# Side-chain requirements of a minibinder against a Streptomyces DUF2690 protein

The target is a DUF2690 domain-containing protein from Streptomyces, possibly one domain of it: MKRSLRRAAGGATASLSLALVLAGVNASPAAATASCYGASCNGLNPAKTTCANDARTVKKGPFIDMELRYSPSCRSAWARIGGHAPRGIKLTIRNTKGNVYSGNIAASGGGYFSVMVNDKDIKAWACGSWYANGSDQHECTDSY

The starting design is a 77-residue helical minibinder: SLSEEFSEDVDVDGMTEEEIDAYLQAMFAYFNRMEAGLSPSEVDGLFKASTPAAREYRALFRIYQTFVEKVDRKRAA

Structure prediction before any mutation:
Amino acid sequence: MKRSLRRAAGGATASLSLALVLAGVNASPAAATASCYGASCNGLNPAKTTCANDARTVKKGPFIDMELRYSPSCRSAWARIGGHAPRGIKLTIRNTKGNVYSGNIAASGGGYFSVMVNDKDIKAWACGSWYANGSDQHECTDSY
Amino acid sequence: SLSEEFSEDVDVDGMTEEEIDAYLQAMFAYFNRMEAGLSPSEVDGLFKASTPAAREYRALFRIYQTFVEKVDRKRAA
């Protein structure tokens, strides 16, 4: 049978699953799920909300592929970098309302991500800072 | 203050993973306080300027880099 719109997992819900070929899971385990929207997302871990379920990368930085992730359902944004992250990366997520958080959460598949900021009707961007070749390095995405 | 909370000489080999995480989170909270209210160009300036604020920022950044290196070595052993 083809891998079409329907997956084997039961809940053919909004997670009609194509995107997350991750073993047919619907949402995160119920104990980890917390919905938020715009400002109520500030400082929350996206992996403990439904926001990660519909997130997509909307901007990338020019040198180390820093990513700005955005959740349309939550109207929130966060920083991410893959497993090729430079040693000592420090992620920062910011928005035009003055919210700012530095910090790394280890991703299970490698790399790191930050907590969220509100990105409802405002702009956000992601930055990474690291040390290499005798100097401090810094990169930001464009805003979204 | 920075020197009251953090040191380049902390004994990482004796720390649990929970203690390592708590130390990192405390450093991130300190970074957040220093970055609060700054524009992107002002944050970029913290890596370049000679002001007391920029020197303090880079001093914490060096402590952070040293700490991460020690943690990486511990985990690789």
């Amino acid at each position: 049978m083809k891998r079409s719109l329907r997956r084997a997992a039961g809940g053919a819900t909004a997670s009609l699953s194509l995107a997350l070929v991750l073993a047919g899971v619907n949402a995160s385990p119920a104990a980890a799920t917390a919905s938020c929207y715009g400002a109520s997302c500030n400082g929350l871990n996206p992996a403990k909300t439904t926001c990660a379920n519909d997130a997509r990368t909307v901007k990338k930085g020019p040198f180390i592929d820093m990513e700005l992730r955005y959740s349309p359902s939550c109207r929130s944004a966060w920083a991410r970098i893959g497993g090729h992250a430079p040693r000592g990366i420090k992620l920062t997520i910011r928005n035009t309302k003055g919210n700012v958080y530095s910090g790394n959460i280890a991703a299970s598949g490698g790399g790191y991500f930050s907590v969220m900021v509100n990105d409802k009707d405002i702009k956000a961007w992601a930055c990474g800072s690291w040390y290499a070749n005798g100097s401090d390095q810094h990169e930001c995405t464009d805003s979204y | 203050s920075l020197s009251e909370e953090f040191s380049e000489d902390v004994d990482v080999d004796g720390m649990t993973e929970e203690e390592i995480d708590a130390y990192l989170q405390a450093m991130f909270a300190y970074f957040n306080r220093m970055e609060a209210g700054l524009s992107p160009s002002e944050v970029d300036g913290l890596f370049k300027a000679s002001t007391p604020a920029a020197r303090e920022y880079r001093a914490l950044f060096r402590i952070y880099q040293t700490f991460v290196e020690k943690v990486d070595r511990k985990r690789a052993a």

The site comprises strand residues, including K90, R94, V100 to S102, W125, S129 to Y131, D136 and H138, and loop residues R87 to I89, G103 and N104. All are numbered beyond the binder's length, which keeps the chains distinct. Binder helix 1 lies along K90 and Y101 to N104, helix 2 reaches W125, S129, D136 and H138, and helix 3 covers R87 to K90 and S129 to Y131.

All structures and outcomes here are computed, and no affinity has been measured. Each variant is made from the best design so far, called the template, and compared with it.

## 1. A36R

Binder A36, in the loop after helix 1, only grazes target V100. The A36R variant is predicted to be a better binder than the starting design, and becomes the template. The arginine finds no lasting partner on the target, so the contacts do not explain the gain.

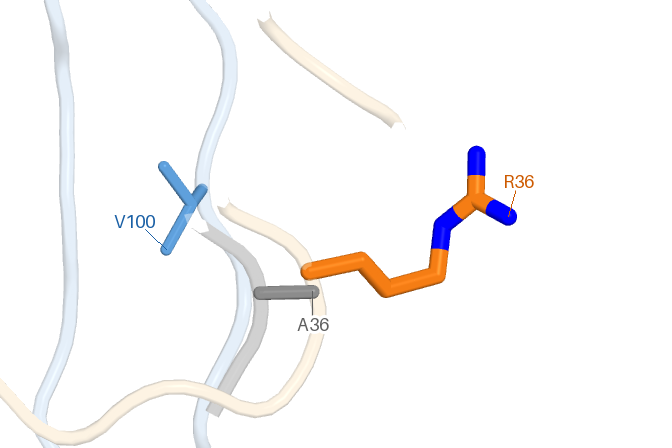
A36R is shown near target V100, with the old side chain gray, the new one orange and target residues blue. The close-ups each come from a single predicted structure, whose polar contacts are dashed; the description keeps to bonds found in a majority of the models.

## 2. F28L+N32D+Q65V

In helix 1, F28 rests against target K90, S102 and G103, while N32 touches Y101 and S102 and hydrogen-bonds to the S102 backbone. Q65, in helix 3, bonds to the G88 backbone and contacts Y131. Following F28L+N32D+Q65V, predicted binding is about as strong as before, and the template stays.

Leucine keeps the phenylalanine's partners. D32 adds a V100 contact and another hydrogen bond to S102, whereas valine cannot maintain the bond to G88. Gains and losses may cancel.

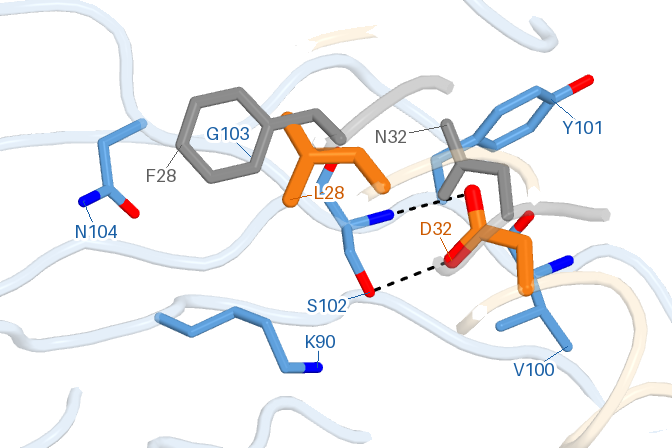
N32D and F28L are shown with target K90 and V100 to N104.

## 3. E35Q

Binder E35, in helix 1, forms a salt bridge with target K90 and a hydrogen bond with S102. When it becomes glutamine, the predicted outcome is a steep decline, and the variant is discarded. No reliable binding geometry emerges. Glutamine retains the size and hydrogen-bonding ability of glutamate, so the missing negative charge is the likely cause.

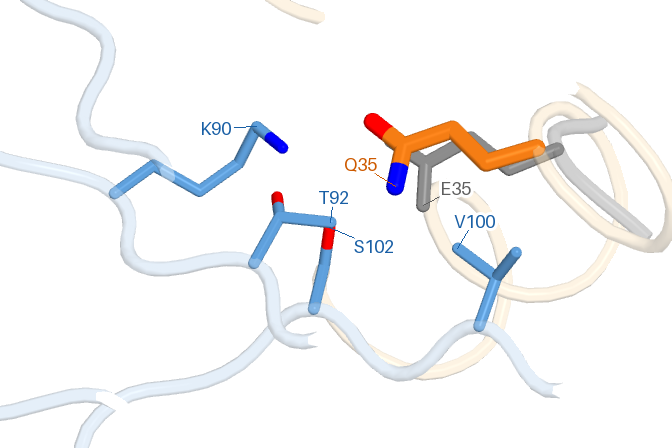
E35Q, laid onto the template's pose, is shown with target K90, T92, V100 and S102.

## 4. E35D

This mutation shortens the same glutamate, the partner of target K90 and S102, by one methylene group. In the prediction, the E35D variant looks neither better nor worse than the template, which is retained.

D35 pairs with R94 instead of K90, touches V100 and still bonds to S102. The binder shifts, losing contacts that include L38 with R94 and P40 with W125. Together with E35Q, this suggests that charge matters more here than reach.

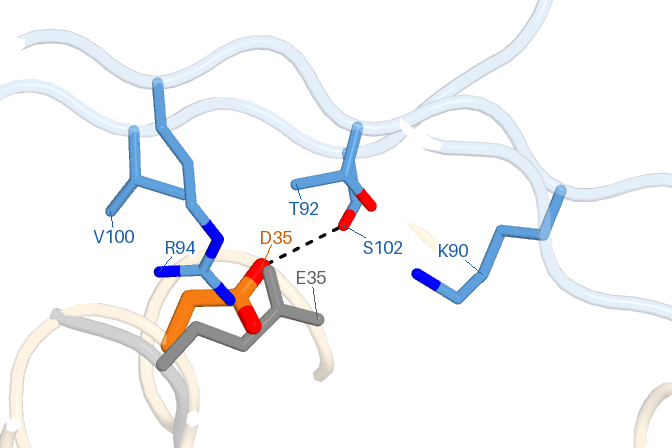
E35D is shown with target K90, T92, R94, V100 and S102.

## 5. F47M+D72E

F47, in helix 2, lies against target S129, D136 and H138, and D72, in helix 3, forms a salt bridge with R87. Following F47M+D72E, the binder is expected to bind more strongly, and both mutations enter the template.

M47 touches only D136, while the longer E72 keeps the bridge and also lies along R87. Helix 2 gains a P40 backbone hydrogen bond and a D44 salt bridge, both to R94, and a V43 contact with V100, although helix 1 loses some packing. Flexible methionine may let helix 2 settle differently, but the pair is not separated here.

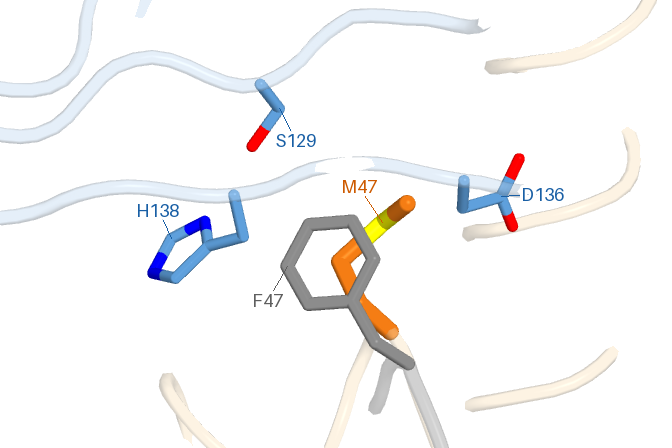
F47M is shown with target S129, D136 and H138.

## 6. D44Q+E69Y

Binder D44 now forms a salt bridge with target R94, while E69, in helix 3, only brushes R87. With D44Q+E69Y, the computed outcome is a large decline, and neither mutation is kept.

Q44 contacts H138 instead, Y69 leans on R87, and the P40 bond to R94 and V43 contact with V100 disappear. Removing two acids near target arginines plausibly weakens electrostatic attraction, though neither can be blamed individually.

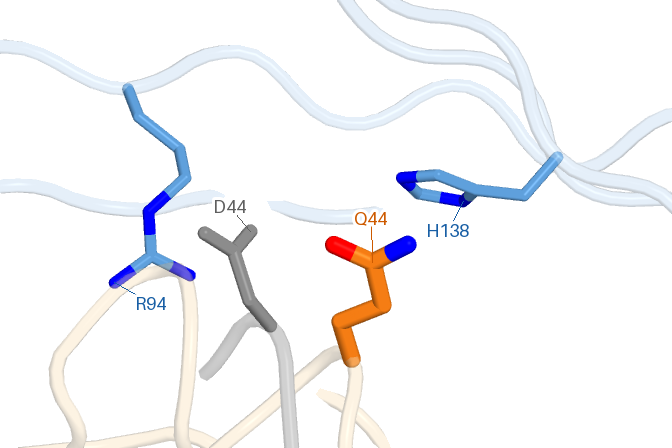
D44Q is shown with target R94 and H138.

## 7. M47F

M47 touches target D136, and this mutation restores the original phenylalanine while leaving E72 in place. The M47F variant is modelled as a far worse binder than the template, so methionine stays.

The ring contacts S129 in place of D136. Methionine evidently suits this particular background, and E72 alone seems insufficient for the gain in variant 5, but so small a change in contacts hardly explains the size of the loss.

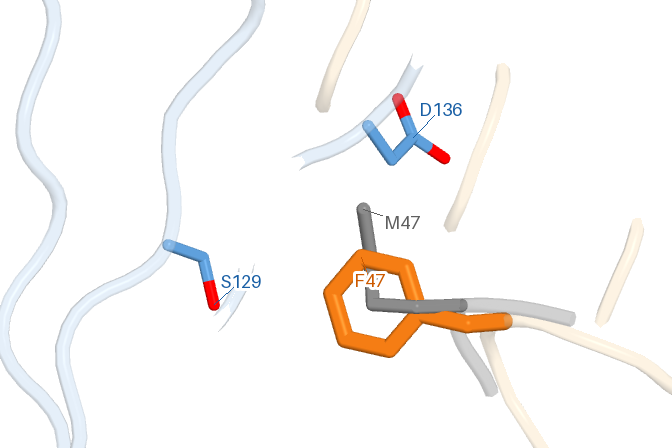
M47F is shown with target S129 and D136.

## 8. N32D+V68I

In the current template, N32 hydrogen-bonds to the backbone of target S102, and V68, in helix 3, sits against G88. Following N32D+V68I, predicted binding is essentially unchanged, and the template stands.

D32 again contacts V100 and Y101 and gains a bond to S102, while the larger I68 scarcely reaches G88. The pose moves, and E35 acquires a salt bridge with R94 but loses its S102 bond. The interface seems rearranged without net benefit.

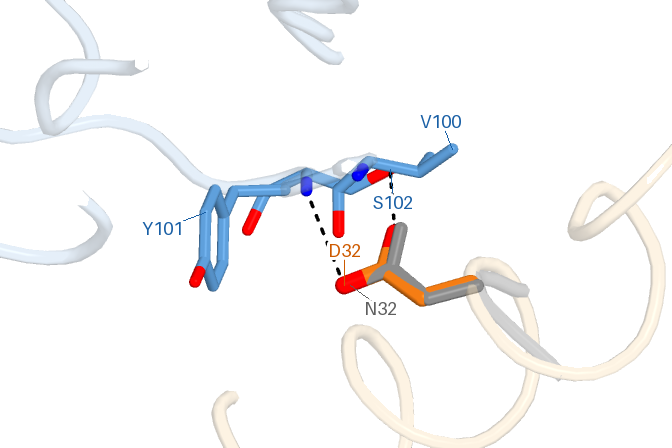
N32D is shown with target V100, Y101 and S102, the old binder laid onto the new pose.

## 9. F28D+N32R+P40Q

F28 covers target G103 and N104, N32 bonds to the S102 backbone, and P40, in helix 2, contacts W125 and bonds through its backbone to R94. The predicted result of F28D+N32R+P40Q is a severe decline, and the variant is dropped.

The binder cannot be placed with confidence. Two nonpolar packing residues become polar, and a long cation arrives near a surface already carrying K90 and R94. Any of these could be responsible.

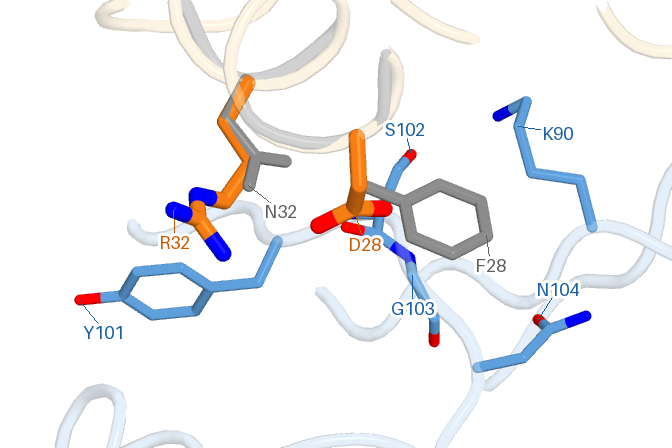
F28D and N32R, laid onto the template's pose, are shown with target K90 and Y101 to N104.

## 10. F28Y+N32Y

Here tyrosine replaces both F28, beside target G103 and N104, and N32, bonded to S102. The F28Y+N32Y variant is predicted to be a much poorer binder than the template and is not adopted.

No dependable complex is obtained. Position 28 gains only a hydroxyl, whereas position 32 gains a whole ring close to the target backbone. Crowding there is plausible, although this variant does not isolate it.

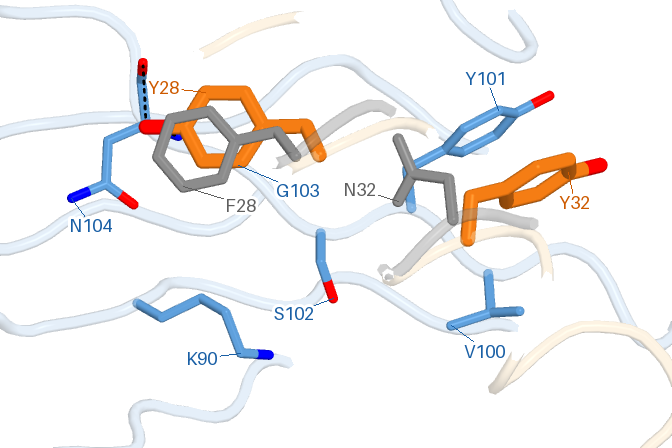
F28Y and N32Y are shown with target K90 and V100 to N104.

## 11. L2V+N32D+M47F

L2, near the binder's N-terminus, has no persistent target contact, N32 bonds to the S102 backbone, and M47 touches D136. Following L2V+N32D+M47F, the binder is predicted to bind more strongly, and this variant becomes the template.

V2 remains unengaged. D32 contacts V100 to S102 and adds its extra S102 hydrogen bond, and F47 meets S129 and H138. F28 regains K90 and S102, and E35 gains a bridge to R94 while losing its S102 bond. Since M47F alone is strongly unfavorable and the earlier D32 variants are neutral, the benefit appears to depend on the combination.

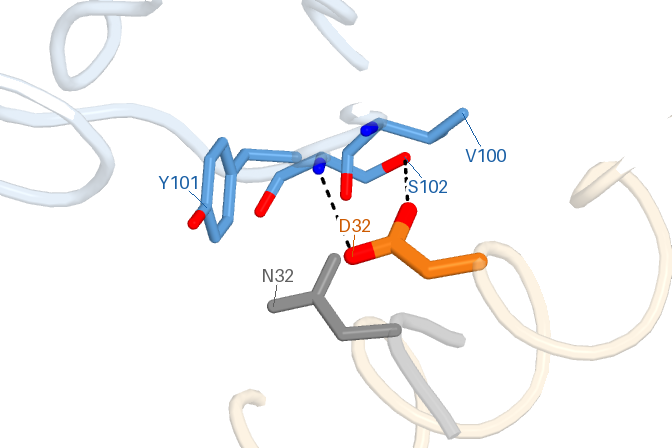
N32D is shown with target V100, Y101 and S102.

## 12. Y23Q+Q65F

Y23, in helix 1, makes no stable contact with the target, while Q65 touches G88 and Y131 and bonds to the G88 backbone. For Y23Q+Q65F, the expected outcome is a decline, and the template is unchanged.

F65 retains both neighbors but cannot form the hydrogen bond, and Q23 stays out of contact. The lost bond may contribute, yet variant 2 gives it up with no net cost, so ring bulk or an effect of Y23Q on the fold is also possible.

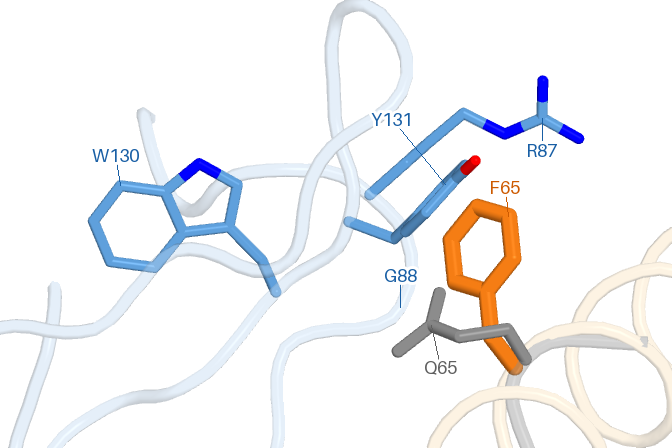
Q65F is shown with target R87, G88, W130 and Y131.

## 13. A29K+F31I+F61V

In helix 1, A29 has no regular target partner and F31 lies against K90. F61, in helix 3, spans S129, W130 and D136. The A29K+F31I+F61V variant looks far worse than the template in the prediction and is set aside.

Its placement on the target is uncertain. Smaller, β-branched side chains probably leave gaps where the two rings sat and favor helices less, although the added lysine could also contribute.

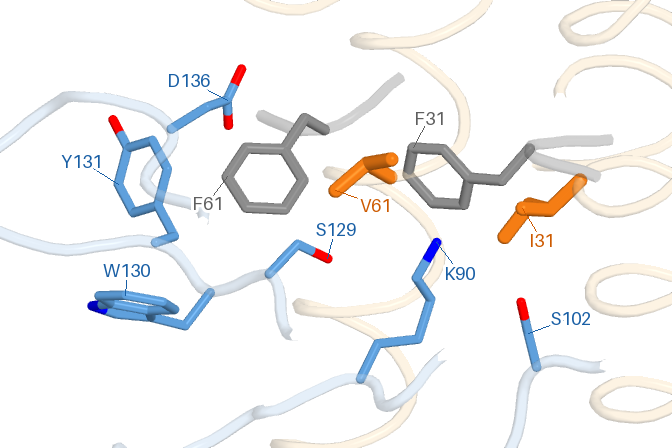
F61V and F31I are shown with target K90, S102, S129 to Y131 and D136.

## 14. E5A+Y23F+D44N

Neither E5, in the N-terminal loop, nor Y23 engages the target steadily, and D44 now only skims H138. Following E5A+Y23F+D44N, modelled binding is about as strong as before, so the template remains.

The replacements are equally peripheral. Unlike in variant 6, D44 has no R94 salt bridge to lose, which may explain why removing its charge is tolerated.

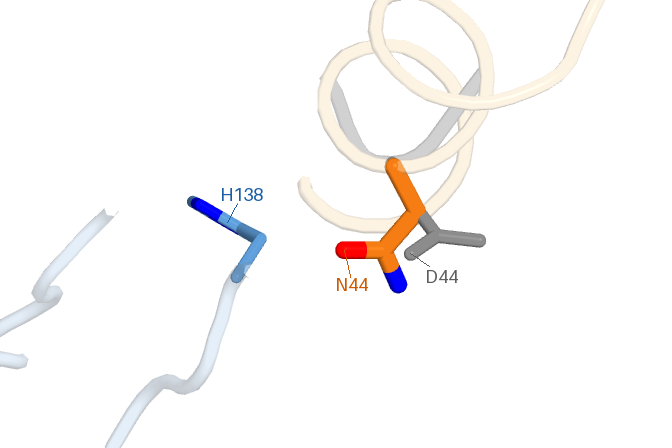
D44N is shown with target H138.

## 15. R33N+R58T+R62E

Of these three binder arginines, R33 in helix 1 and R62 in helix 3 lack consistent target contacts, while R58 lightly touches D136. With R33N+R58T+R62E, the predicted outcome is a sharp decline, and the arginines are kept.

No convincing bound arrangement is found, which the direct contacts do not explain. The large shift in net charge or a loss of helix stability might be involved.

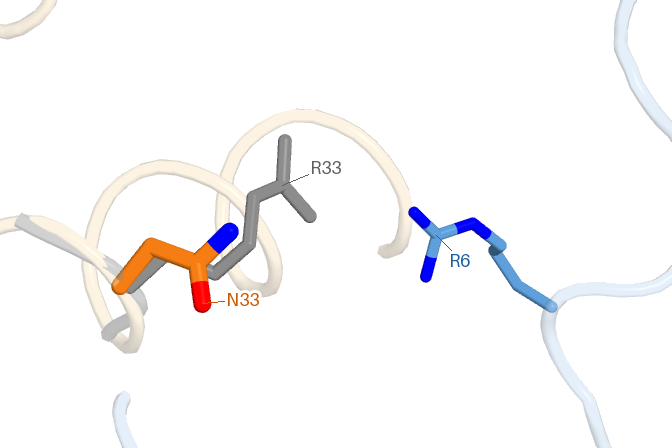
R33N, laid onto the template's pose, is shown with target R6.

## 16. Y57V

Y57, in helix 3, hydrogen-bonds to target K90 in the starting design but makes only marginal contact with it in the template. The Y57V variant is computed to be a far worse binder, and tyrosine is retained.

The prediction yields no trustworthy pose. Losing such a slight contact seems insufficient to account for this, so the ring may also support the binder's own packing near K90.

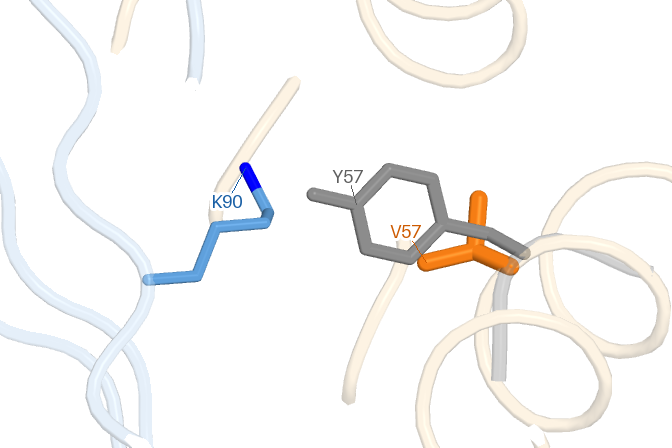
Y57V, laid onto the template's pose, is shown with target K90.

## The resulting design

The best design is variant 11, which differs from the start by L2V+N32D+A36R+D72E, with F47 restored. It is predicted to bind far better than the starting design, through a confidently modelled interface.

Its sequence is: SVSEEFSEDVDVDGMTEEEIDAYLQAMFAYFDRMERGLSPSEVDGLFKASTPAAREYRALFRIYQTFVEKVERKRAA

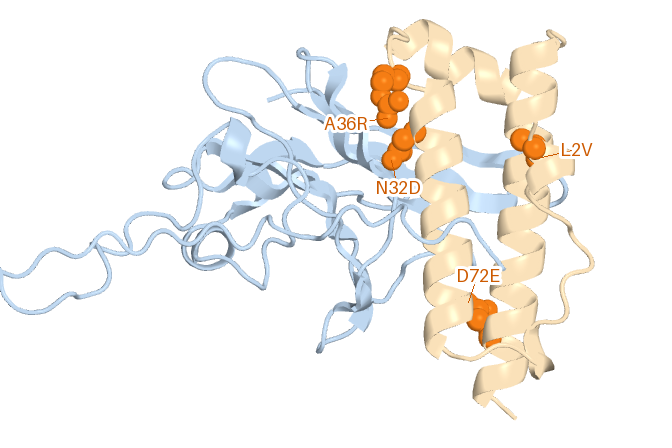
The final complex is shown with the target pale blue, the binder pale orange and side chains that differ from the start as orange spheres.

## What the target asks of a binder

The predictions most clearly favor an acid at binder position 35, facing target K90 and R94, and tyrosine over valine at 57. They also favor a small hydrogen-bonding residue at 32, against S102, with aspartate in the best combination. E72 pairs with R87, and Q65 and the untested Y64 bond to the backbone of G88 and I89, respectively.

Nonpolar packing comes from F28 and F31 around K90, P40 against W125 and F61 over S129, W130 and D136, although their mutations are only tested in groups. Position 47 favors methionine or phenylalanine depending on the background, and arginine is preferred to alanine at 36 for no evident reason.

The predictions argue against neutralizing position 35 and, less specifically, against combinations that enlarge 32, shrink the rings at 31 and 61, remove acids near the target's arginines or strip several arginines from the binder.